User: The target is the curli assembly protein CsgC from Hymenobacter: MKRVPLVLAALLAQPGGAFVQVPVPPCQARLELTQHDQLLTVAGHCRSTAPAPAHYRYQLLVTRQSRAGRSQNSQGGEFMLLPNQDLVLSQVRVSALAHDEYQAKLLIFDLQGQIVARDSAGQGTAMH

The starting nanobody is: QVQLVESGGGLVQAGGSLRLSCAASGRTSSVTSMGWFRQAPGKERDIVAAIALYEPITYYADSVKGRFTISRDNAKNTVYLQMNSLKPEDTAVYYCNANPVGSDSDDHYLSWGQGTQVTVSS

Backbone model:
Amino acid sequence: MKRVPLVLAALLAQPGGAFVQVPVPPCQARLELTQHDQLLTVAGHCRSTAPAPAHYRYQLLVTRQSRAGRSQNSQGGEFMLLPNQDLVLSQVRVSALAHDEYQAKLLIFDLQGQIVARDSAGQGTAMH
Amino acid sequence: QVQLVESGGGLVQAGGSLRLSCAASGRTSSVTSMGWFRQAPGKERDIVAAIALYEPITYYADSVKGRFTISRDNAKNTVYLQMNSLKPEDTAVYYCNANPVGSDSDDHYLSWGQGTQVTVSS
């Protein structure tokens, strides 16, 4: 899991004692990766941090690298998120074989097409 | 796919009440919230109220708080909007929508009804 949450941070202290206002994103994107036996489930979540309902679009992309090659699974759509709601947007299930590598990305867009939240995660053999 | 049927609109005098209904059918198991929106002539469609179907979460626009109440009957796949103390500025076409998410389907769509006219005369 490789992410740095800046969610709910409305003020940051800076050198010299001044505060910089950081825009609060309207929602938080979160990937949940769960493996049981030979099945990896990737779930995309979105939790509202806005005071009013809003419509969004999302894209959940899972890339699998195996000995046979690379494959992609993509899901997307529109959704409405109520204040204080935490939704599971969709799930992708892929085979989880030894030595396979996975990368997942969740993007949340406003209706103007701007990315307002994202999360990404990788799972597989560490090769460093 | 979710089909939505709105009913309960009409003409009413200021200070009166109406109850709107929105019955959902089709693939309703993936719907997580439903809402009411309204659109007056020449204006954008604005949210009025929304309700989560499986959580105790409701929302009301400031202009309707204390006058309107959204409720649900999950056994009938129906949401209601009780509109009290109606004002001429509440005149609009009211639309129901359904928000399916978390489905195993490759497609996720917001579903809208055809709308029901509410006219409040002074």

How does it sit on the target?

Expert: All structures and binding effects here are computed, not measured. Numbering runs sequentially along each chain.

The nanobody's CDR2 covers target loops, with Tyr59 against target Ala52, Pro53 and Pro83. Binder Ser33, Ala50 and Ile57 gather around target Leu82. CDR3 lies along the strands, where its Val101 meets target Phe79, Leu87 and Leu89.

User: Assess whether Thr32→Phe/Tyr59→Leu damages binding.

Expert: It does; predicted binding suffers badly. The mutant has no reliable pose, so its contacts are unknown. Leucine may fit the target loops less well than the tyrosine ring, or phenylalanine may crowd target Leu87, where Thr32 rests.

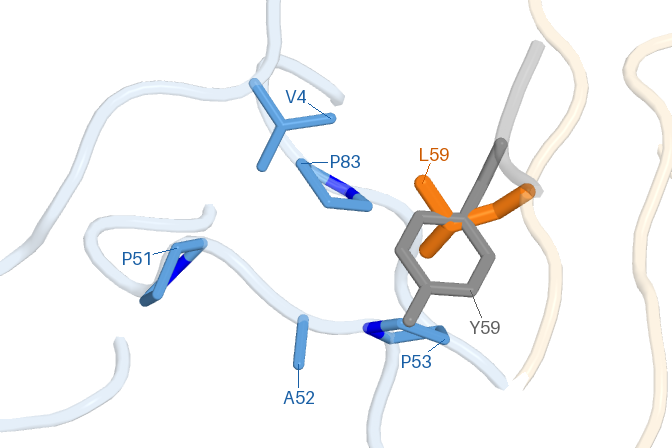
Tyr59→Leu near target Ala52, Pro53 and Pro83, with the old side chain gray, the new one orange and target residues blue. Dashes in these pictures mark polar contacts in a single prediction; the discussion ignores those that don't recur across predictions.

User: Does Thr32→Asn/Leu110→Gly give the target a stronger partner?

Expert: Yes, a stronger one in the predictions, and it becomes the incumbent, the design to build on. Asn32 only grazes target Leu87, and Gly110 gives up leucine's packing against target His55 and Glu78. However, binder His108 and Tyr109 gain hydrogen bonds to that glutamate, and Tyr109 settles against the histidine. Removing bulk may let CDR3 reseat, though neither substitution is tested alone.

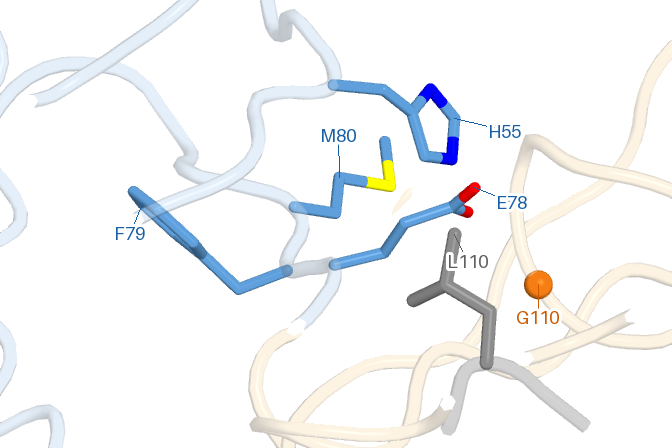
Leu110→Gly beside target His55 and Glu78.

User: Would the binder bind better or worse after Asn99→Pro/His108→Leu?

Expert: Worse, according to the modelling. Pro99 keeps contact with target Met80 but loses asparagine's hydrogen bond to target His55, while Leu108 loses histidine's to target Glu78. The backbone bond from binder Gly102 to that glutamate also goes. Nonpolar replacements seem poorly suited to these polar partners.

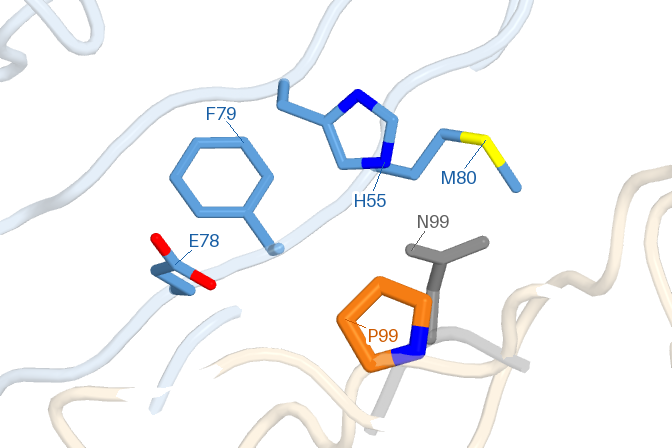
Asn99→Pro among target His55, Glu78, Phe79 and Met80.

User: Would Pro56→Asp/His108→Gly strengthen the grip?

Expert: Yes, it strengthens predicted binding, and this mutant is the new incumbent. Binder position 56, in CDR2, has no steady contact either way. Gly108 surrenders the hydrogen bond to target Glu78, but binder Asn99 shifts from target Met80 to Glu78 and Phe79, and binder Ser33 meets target Leu82. Glycine's flexibility may help CDR3 settle, although Asp56 could contribute indirectly.

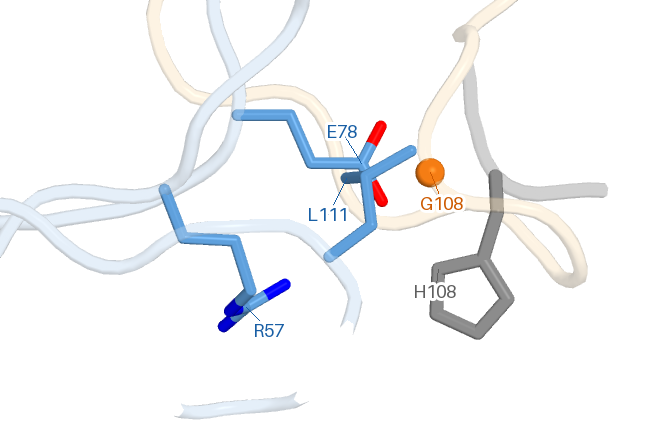
His108→Gly near target Arg57, Glu78 and Leu111.

User: Would Met34→Val/Asp106→Gly be a step backward?

Expert: Yes, computed binding worsens sharply. Neither original residue holds the target steadily, and the replacements only brush it. Elsewhere, binder Asn99 and Ser103 lose packing against target Glu78. Met34 typically faces a nanobody's core, so the harm may come through altered loop support.

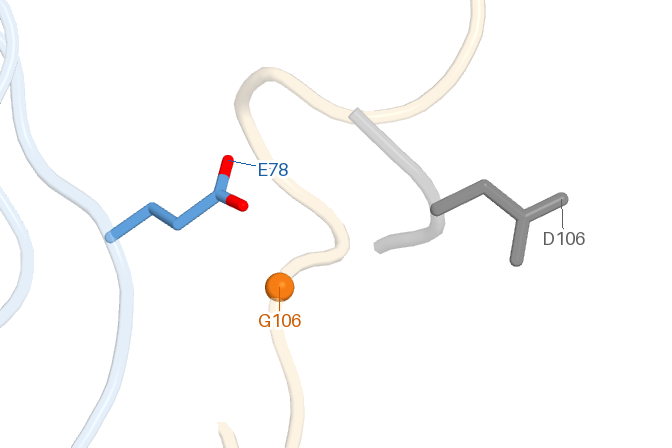
Asp106→Gly near target Glu78, with the old binder laid onto the new pose.

User: Ser33→Arg/Tyr59→Phe: keep or toss, binding-wise?

Expert: Toss; predicted binding is far worse. No trustworthy pose emerges. Arginine may be too large for serine's place against target Leu82, and phenylalanine removes a hydroxyl beside the target's prolines. Either could be responsible.

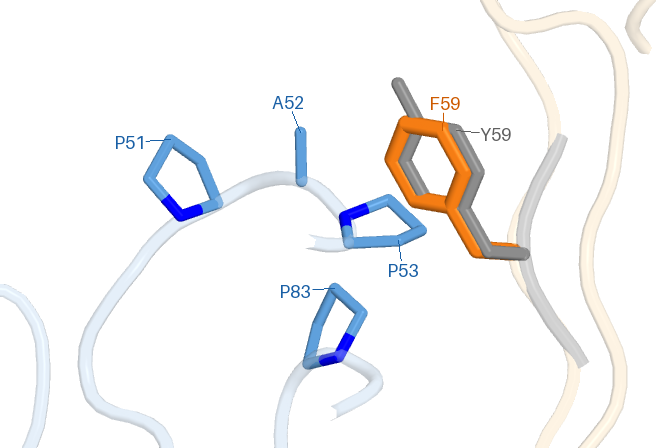
Tyr59→Phe laid onto the earlier pose, beside target Ala52, Pro53 and Pro83.

User: Assess whether Val101→Ile/Asp107→Phe harms binding.

Expert: It does; modelled binding suffers greatly. Ile101 keeps valine's contacts with target Phe79 and Leu89 and adds Leu87, while Phe107 loses aspartate's light touch on target Leu111. Those small changes hardly explain the drop; an exposed aromatic ring might unsettle CDR3.

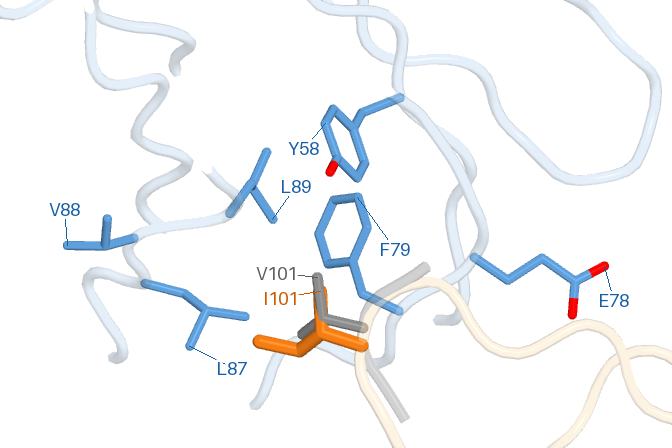
Val101→Ile against target Phe79, Leu87 and Leu89.

User: Does Asn32→Thr/Val101→Tyr make a stronger partner than the incumbent?

Expert: No, a far weaker one is predicted, with no dependable pose. In the incumbent, Asn32 rests on target Leu87, and Val101 on target Phe79 and Leu89. Threonine is accommodated in the starting design, so tyrosine overfilling this hydrophobic patch is the likelier, unproven, cause.

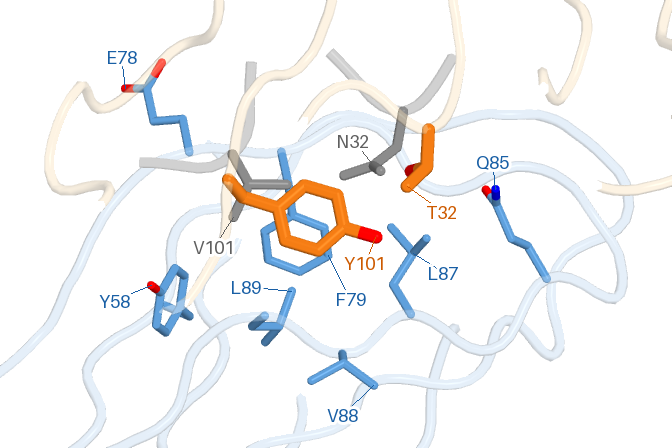
Asn32→Thr/Val101→Tyr near target Phe79, Leu87 and Leu89.

User: Is binding better or worse after Ala52→Val/Tyr109→Glu?

Expert: Much worse, by prediction, and the mutant cannot be placed reliably. Glutamate removes the ring lying against target His55 and Leu111 and may be repelled by target Glu78. Valine also adds bulk where the binder's Ala52 skims target Leu82 and Gln85.

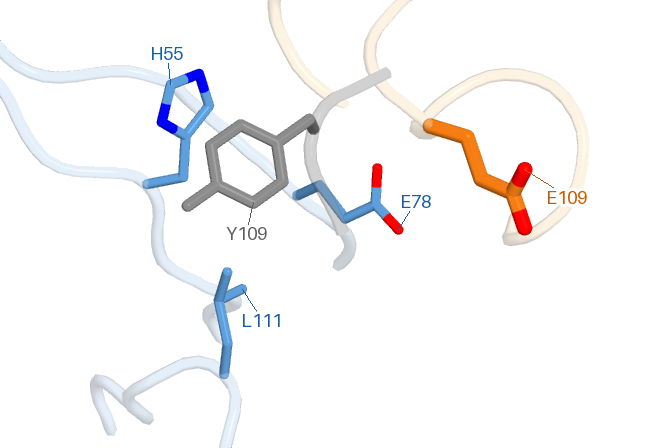
Tyr109→Glu laid onto the earlier pose, near target His55, Glu78 and Leu111.

User: Would Asn97→Ser/Asn99→Leu tighten the hold?

Expert: No, it greatly weakens the computed grip. Ser97 loses faint contacts with target His55 and Met80, and Leu99 trades the former for the latter. Binder Ser103 also loses its backbone bond to target Glu78. As with proline, a nonpolar residue at 99 may serve the histidine poorly.

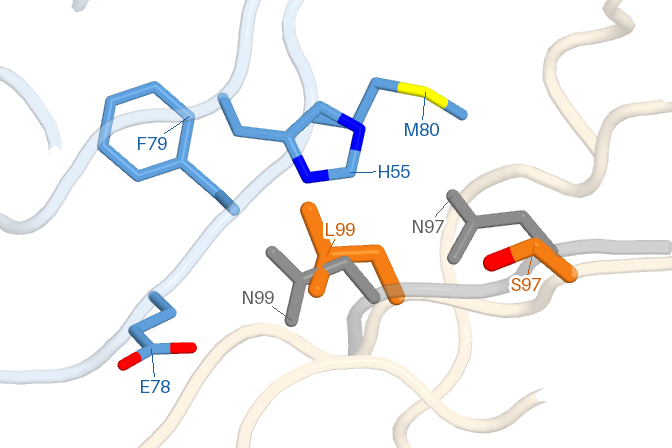
Asn97→Ser/Asn99→Leu beside target His55, Glu78, Phe79 and Met80.

User: Would Asp56→Pro/Gly102→Ser set this binder back?

Expert: Yes, predicted binding falls steeply. Position 56 still makes no steady contact. Ser102 keeps glycine's backbone bond to target Glu78 and adds another hydrogen bond there, but neighbouring Ser103 loses its own. A side chain at 102 may distort the pairing, or restoring proline may undo an indirect benefit.

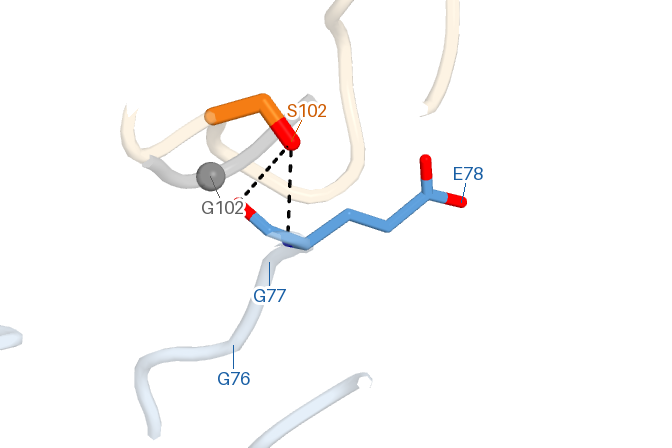
Gly102→Ser alongside target Gly76, Gly77 and Glu78.

User: Ser103→Glu/Gly108→Leu: keep or toss?

Expert: Toss; modelled binding is much poorer. Glu103 loses serine's backbone bond and packing with target Glu78, and Leu108 merely grazes that residue. Binder Ser105 loses a backbone bond to it too. Charge repulsion or the loss of a flexible glycine could be displacing the loop.

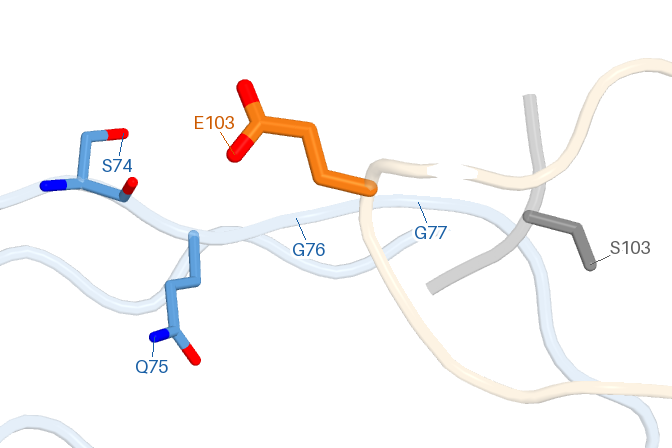
Ser103→Glu near target Gln75, Gly76 and Gly77, with the old binder laid onto the new pose.

User: Assess whether Ser103→Asn/Asp107→Glu damages binding.

Expert: It does; expected binding declines. Asn103 lacks serine's backbone bond to target Glu78, and Glu107 loses a faint contact with target Leu111. Binder Tyr109 regains a bond to target Glu78, apparently too little to offset the looser strand pairing.

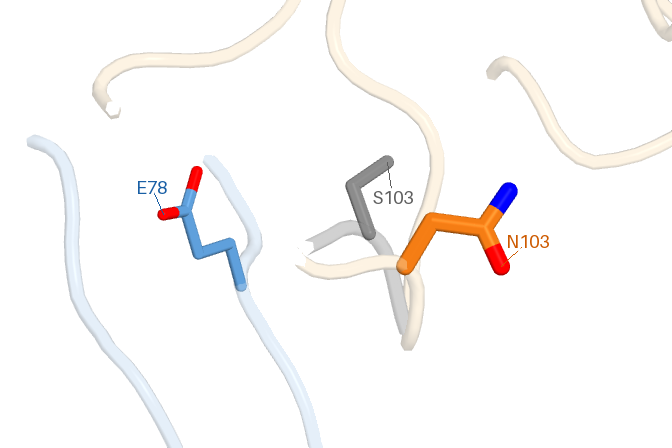
Ser103→Asn beside target Glu78.

User: Does Asn32→Arg/Ser103→Glu offer the target a stronger partner?

Expert: No, a roughly equivalent one is predicted, so the incumbent stays. Arg32 rests on target Leu87 as asparagine does, and Glu103 loses packing but keeps the backbone bond to target Glu78. Glutamate can thus be tolerated, casting suspicion on Leu108 in the earlier pair, unless Arg32 compensates here. Binder Asn99 returns to target Met80 and binder Ser33 leaves target Leu82, so these shifts, shared by several weaker mutants, probably do not explain those losses alone.

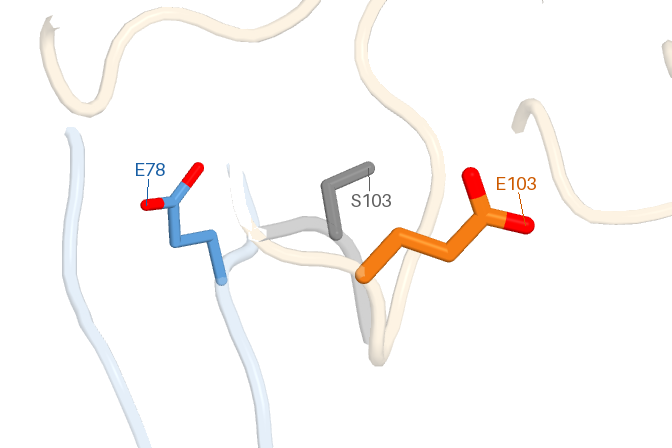
Ser103→Glu beside target Glu78.

User: Would it bind better or worse after Tyr109→Thr/Gly110→Arg?

Expert: Worse, the predictions suggest. Thr109 loses tyrosine's packing against target His55 and Leu111. Arg110 reaches that histidine and hydrogen-bonds to it, but forfeits glycine's backbone bond to target Glu78, apparently a poor exchange.

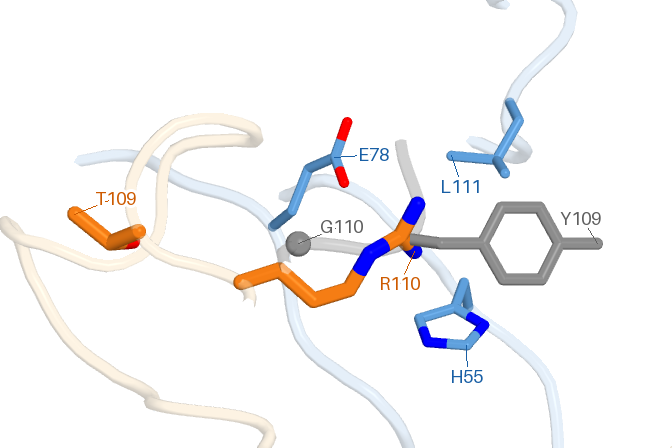
Tyr109→Thr/Gly110→Arg near target His55, Glu78 and Leu111.

User: Which design stands best, and what does this target want?

Expert: The best carries Thr32→Asn/Pro56→Asp/His108→Gly/Leu110→Gly, with a confidently modelled interface and far better predicted binding than the start.

Its sequence is: QVQLVESGGGLVQAGGSLRLSCAASGRTSSVNSMGWFRQAPGKERDIVAAIALYEDITYYADSVKGRFTISRDNAKNTVYLQMNSLKPEDTAVYYCNANPVGSDSDDGYGSWGQGTQVTVSS

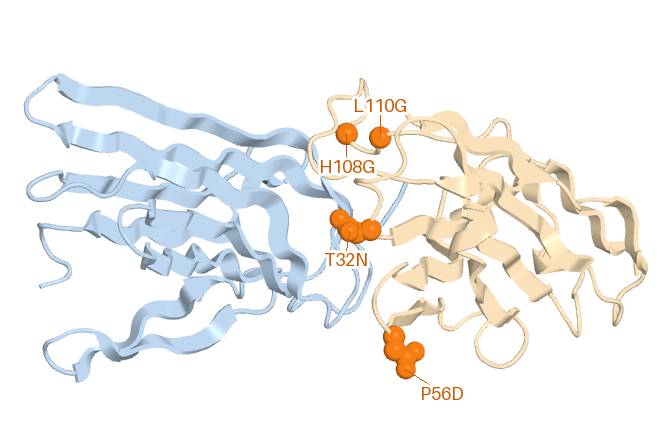
The whole final complex, with the target pale blue, the binder pale orange and side chains that differ from the start as orange spheres.

The predictions favor a CDR3 that wraps target Glu78 in hydrogen bonds, through backbone pairing from binder Gly102 and Ser103 and further bonds from Ser105 and Gly110. Glycines at 108 and 110 appear to allow that fit, while binder Asp104 forms a salt bridge with target Arg57.

Around this, they favor polar Asn99 by target His55, compact hydrophobic Val101 on target Phe79 and Leu89, and aromatic Tyr109 across target His55 and Leu111. On the loop side, they favor keeping small Ser33 by target Leu82 and Tyr59 against target Pro53 and Pro83. Binder positions 32 and 103 accept some variation, the latter apparently only while its backbone bond survives.

They disfavor mutants that add bulk at binder positions 33, 101, 102 or 108, make 99 nonpolar, or replace either of those tyrosines. Because the substitutions come in pairs, each single-position preference remains an inference.